Side-chain swaps in a minibinder against an archaeal JAB domain-containing protein

The target is a JAB domain-containing protein from Archaea, possibly a single domain of it.

Target sequence: MSGAKPPVEPVLHPAEVIEAALERGDVHCDEVRQSLAWLGLHDYWANFYVISEIVGMEVSLLIDADDRCYVDWGTQSRVGLNPPAGSRIPFKVWTHTHPSGNPYWSFTDQNTLAIASSARLIERALVLGNCELKQAVWSAEPADDPISSEGPLSQWTNEDLTEYPEQESPWGVEVSS

Starting binder sequence: MTMNEMLITLLRNFFFFLGKPKSDESQRELMRIFKDALRAVRAGKATPDDVEATRRRAEEIVSR

All structures and binding effects here are computed rather than measured, and may be mistaken.

The binder swap R42E is computed to be favorable relative to the starting design. In helix 2, R42 rests against target A119 and hydrogen-bonds to the backbone of target A119 and R120. Glutamate keeps the packing and the bond to R120 but loses the bond to A119. The contacts show no obvious gain, although a negative charge may suit the neighborhood of target R120. This variant becomes the current lead.

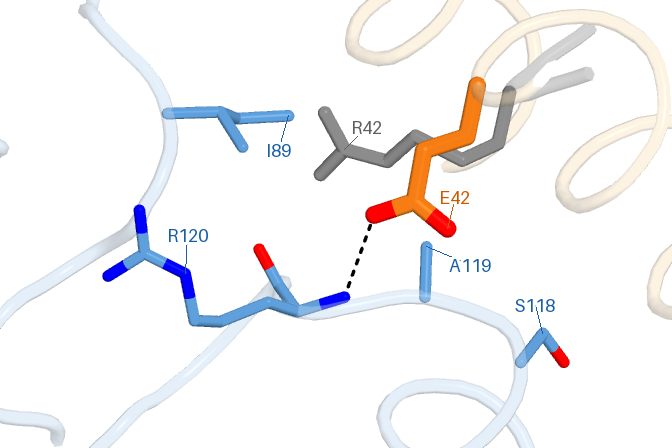
R42E beside target S118, A119 and R120, with the old side chain in gray, the new one in orange and target residues in blue. Throughout, dashed lines are the polar contacts of just the one model drawn; the text goes by what most predictions agree on, which may be fewer bonds.

F15M+L18Q is computed to be favorable, and both swaps are carried forward. In helix 1, methionine keeps the phenylalanine's contacts with target G80 and L81 but gives up T112. In the following binder loop, position 18 trades packing against target N111 for a hydrogen bond to T112. A more flexible side chain at 15 or a polar partner for the threonine could explain the gain, but this variant cannot separate them.

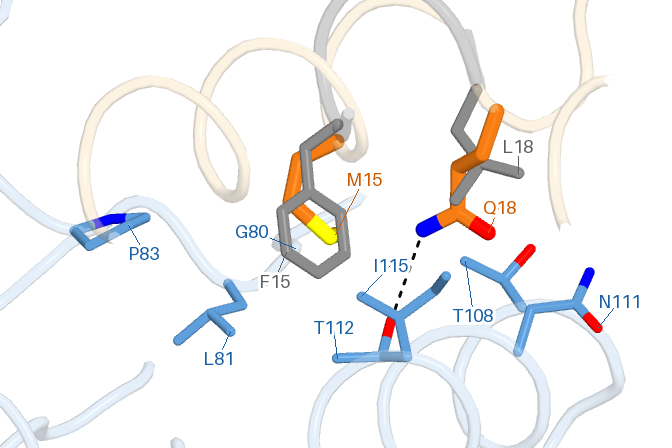
F15M+L18Q with target G80, L81, N111 and T112.

For F34M+E42D, both in helix 2, the computed effect is neutral, so the current lead stands. Binder position 34 only grazes target I115 with either side chain, and aspartate lies against target A119 as glutamate does. Each swap preserves the hydrophobic or acidic character of its site, which may be why little changes.

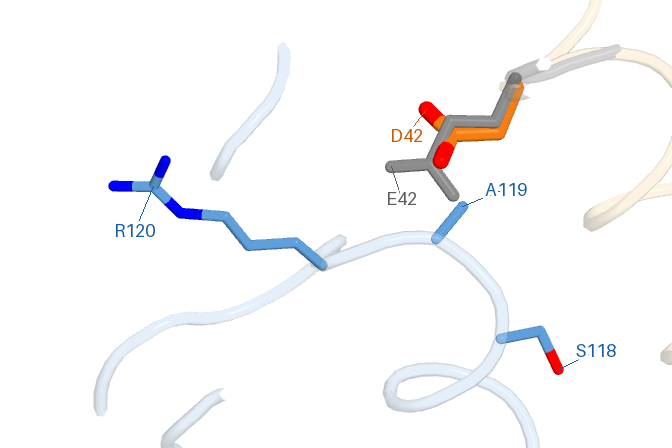
E42D near target S118, A119 and R120.

F14V is computed to be unfavorable and is not kept. The ring of binder F14, in helix 1, spans target N111 and I115, whereas valine reaches only I115. Binder M31 also loses its contact with N111. The small, branched side chain probably covers this target helix less well, and valine is generally a poorer helix former.

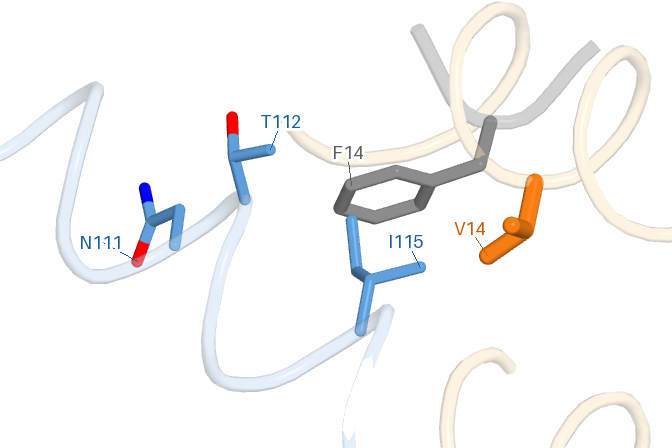
F14V facing target N111, T112 and I115.

The swap N4A is computed to be strongly unfavorable. In the current lead, N4 sits early in helix 1, hydrogen-bonding to the backbone of target S87 and I89 and packing against R88 and I89. With alanine, the binder cannot be placed reliably on the target. An asparagine amide can both donate and accept hydrogen bonds while a methyl group does neither, suggesting that N4 anchors the binder to this loop. N4 stays.

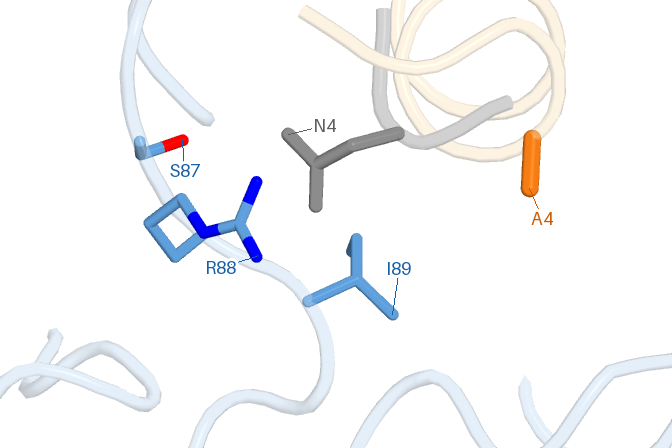
N4A, overlaid on the earlier design's pose, with target S87, R88 and I89.

Restoring the original loop residue with Q18L is computed to be neutral, and the current lead keeps Q18. Leucine gives up the hydrogen bond to target T112 and instead lies against target T108 and N111, apparently an even trade. This suggests that F15M supplies much of the earlier gain from F15M+L18Q.

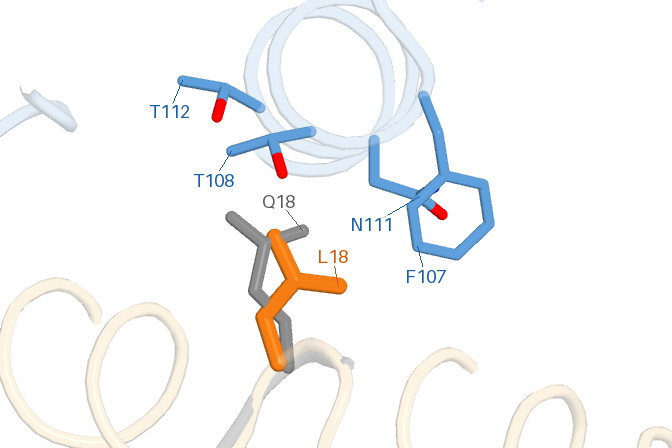
Q18L among target F107, T108, N111 and T112.

Together, N4L+Q18T are computed to be strongly unfavorable, and neither is retained. No dependable binding arrangement emerges, so the new contacts are unknown. Leucine is close to asparagine in size but cannot reproduce its bonds to the backbone of target S87 and I89, and threonine may be too short to reach target T112. Given N4A, the swap at binder position 4 is the likelier cause, though it is not isolated here.

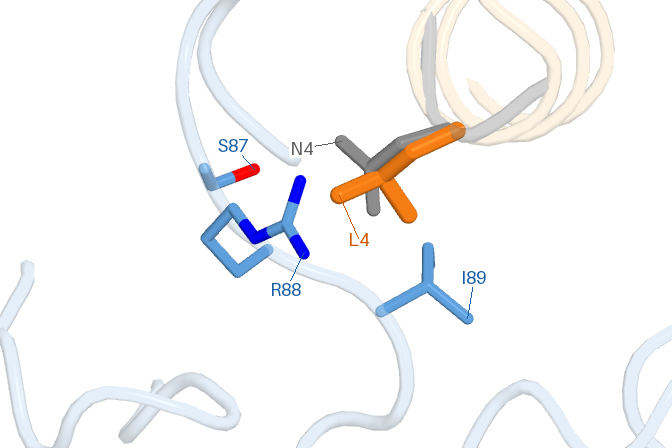
N4L, superimposed on the earlier design's pose, beside target S87, R88 and I89.

Q18H+L38K is computed to be strongly unfavorable and is dropped. In the current lead, Q18 bonds to target T112, while L38 in helix 2 packs against target S118 and L121. The variant has no trustworthy pose. Placing a charged lysine against the nonpolar L121 is a plausible cost, but the histidine may also contribute.

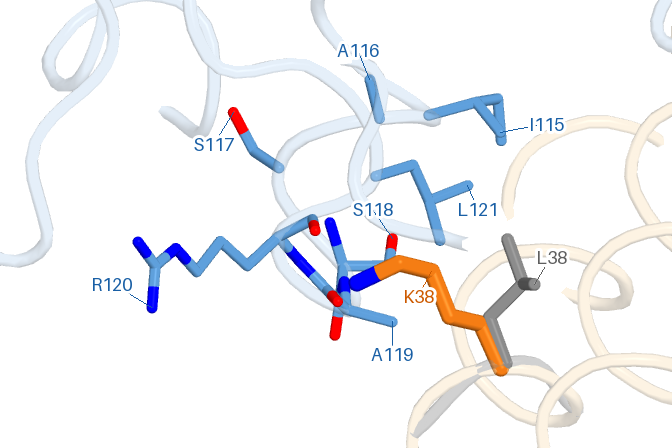
L38K, laid over the earlier design's pose, with target I115, S118, A119 and L121.

For F14L+R39N, the computed effect is strongly unfavorable, leaving the current lead in place. Like valine, leucine at binder position 14 holds target I115 but loses N111. In helix 2, the shorter asparagine only brushes target S118, against which R39 packs. Both helices thus seem to lose some grip, although the penalty cannot be divided between the swaps.

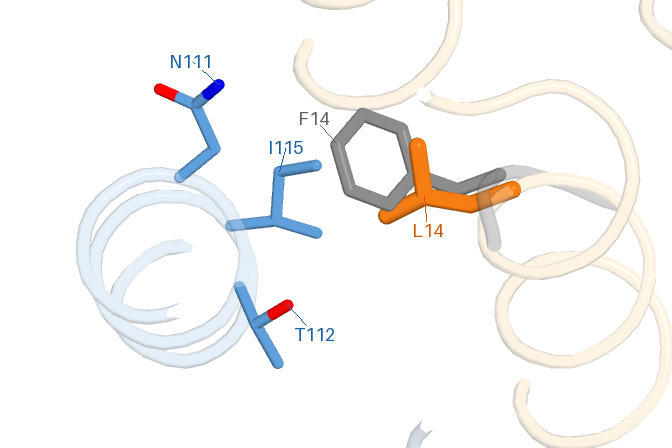
F14L next to target N111, T112 and I115.

The helix 1 pair N4E+R12L is computed to be strongly unfavorable and is discarded. Before the swaps, binder N4 bonds to the backbone of target S87 and I89, while binder R12 bonds to the backbone of target P83 and touches G3 and P83. Neither replacement holds a consistent contact. The binder shifts, and its L7, L11 and M15 lose target L121, P83 and L81, respectively. The hydrogen bonds to the target backbone probably help set the position of the whole helix.

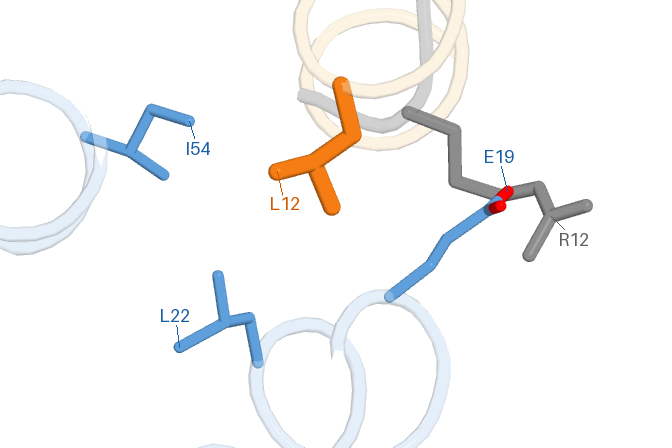
R12L, with the old binder laid onto the new pose, and target E19, L22 and I54.

K35M+R39E, in helix 2, is computed to be neutral and is not adopted. Methionine settles against target I115, S118 and P152, which the lysine only skims, and glutamate maintains the arginine's contact with S118. The extra packing brings no net predicted benefit. At least alongside M35, binder position 39 does not appear to need a positive charge.

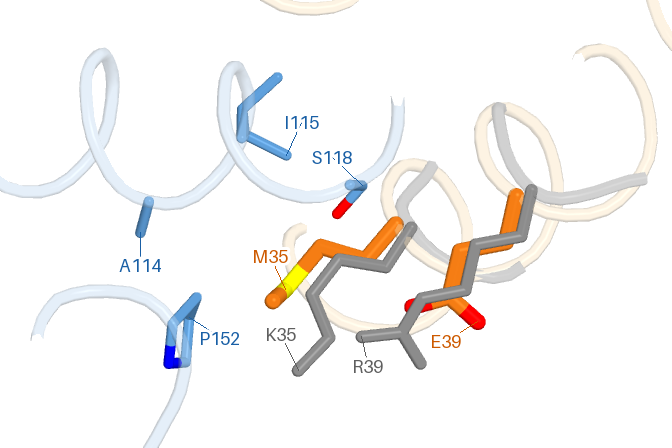
K35M+R39E with target A114, I115, S118 and P152.

The helix 2 swap F34L is computed to be unfavorable, so F34 remains. Both side chains make only glancing contact with target I115. Binder Q18 loses its hydrogen bond to target T112, but Q18L loses that bond without penalty, so the contacts do not explain the result well. Position 34 may instead support the binder's own fold, in a space that suits phenylalanine or flexible methionine better than branched leucine.

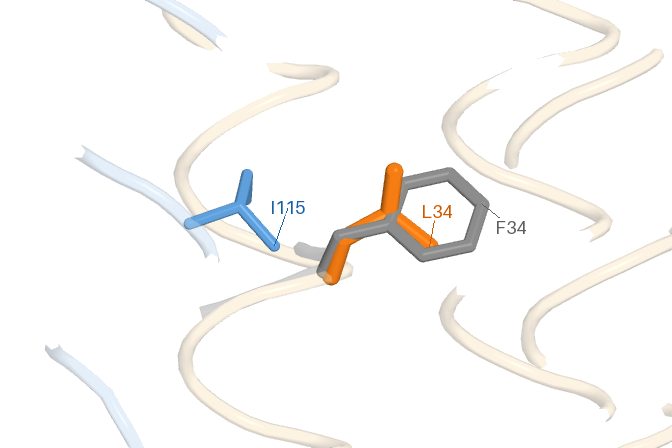
F34L near target I115.

L7E+L11G is computed to be strongly unfavorable and is rejected. These leucines of binder helix 1 cover a hydrophobic target patch, L7 against I89 and L121, and L11 against L81, P83 and L121. Without them, the binder's placement is uncertain. Glutamate would bring charge to a nonpolar surface, while glycine removes a side chain and tends to destabilize helices. Either or both could be responsible.

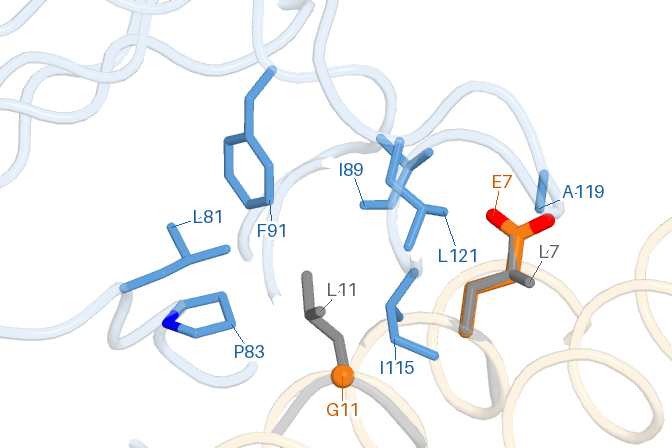
L7E+L11G, overlaid on the earlier design's pose, with target L81, P83, I89 and L121.

M15E+E42R is computed to be favorable, and this variant becomes the current lead. Where binder M15 touches target G80 and L81, glutamate packs against L81 and T112 and hydrogen-bonds to T112. Its methylene groups can meet the leucine while its carboxylate suits the threonine hydroxyl. Nearby, binder Q18 gains packing against target T108 and a hydrogen bond to its backbone. The restored R42 keeps the contact with target A119 and regains the bond to its backbone. Because R42E alone is favorable in the starting design, E15 is the more plausible source of the gain, but no variant isolates it.

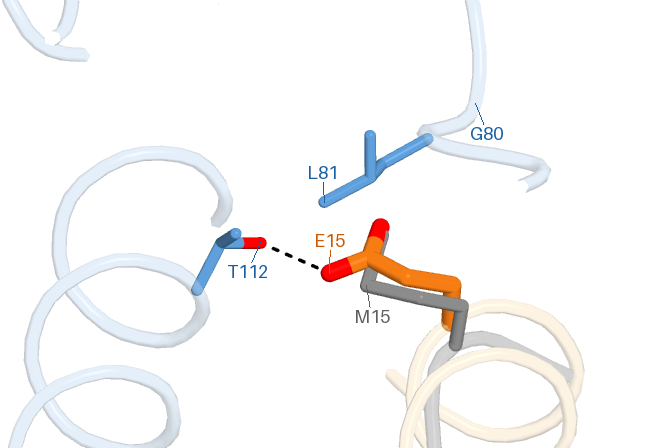
M15E beside target G80, L81 and T112.

Shortening that helix 1 side chain with E15D is computed to be neutral, and E15 is kept. Aspartate leaves target T112, packs against target G80 and L81, and hydrogen-bonds to the backbone of L81 and N82. Meanwhile, binder R12 loses its bond to target N82, and binder Q18 its bond to target T108. The gains and losses appear to balance.

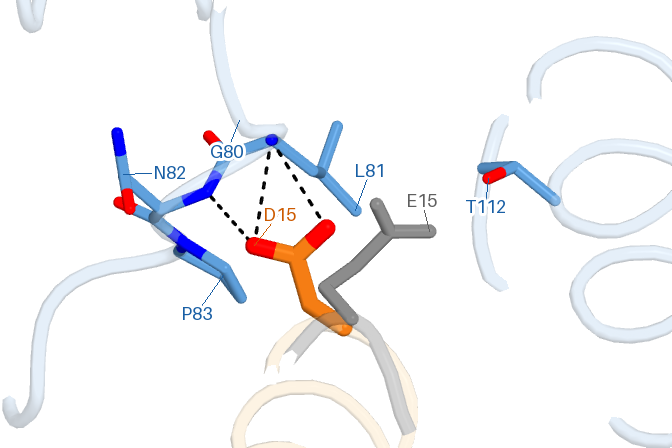
E15D with target G80, L81, N82, P83 and T112.

The best design overall is the M15E+E42R variant. With position 42 back to arginine, it differs from the start only by F15E+L18Q. It is computed to be much more favorable than the starting design, and its interface is predicted with confidence.

Final binder sequence: MTMNEMLITLLRNFEFFQGKPKSDESQRELMRIFKDALRAVRAGKATPDDVEATRRRAEEIVSR

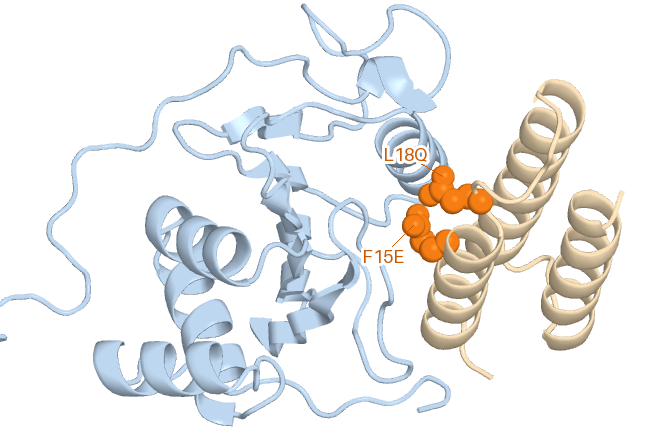
The final complex, with the target in pale blue, the binder in pale orange and the side chains that differ from the start as orange spheres.

Against this target, the predictions favor a first helix that combines hydrogen bonds to the target backbone with hydrophobic packing. Binder N4 bonds to target S87 and I89, and binder R12 to target N82 and P83. Between them, binder L7, I8 and L11 cover the nonpolar target surface of L81, P83, I89, F91 and L121. A large aromatic residue is preferred at binder position 14, spanning target N111 and I115. Position 15 suits an acidic side chain that both packs and hydrogen-bonds, while position 18 accepts glutamine or leucine.

In helix 2, the predictions favor keeping L38 against target L121 and retaining F34 despite its marginal contact. Binder M31 packs against target N111 and I115 but is never varied, and positions 35, 39 and 42 tolerate some changes of charge. The single swaps to avoid are N4A above all, then F14V and F34L. Paired swaps also argue, less directly, against other replacements of N4, charge at positions 7 or 38, glycine at 11, leucine at 12, and F14L with R39N.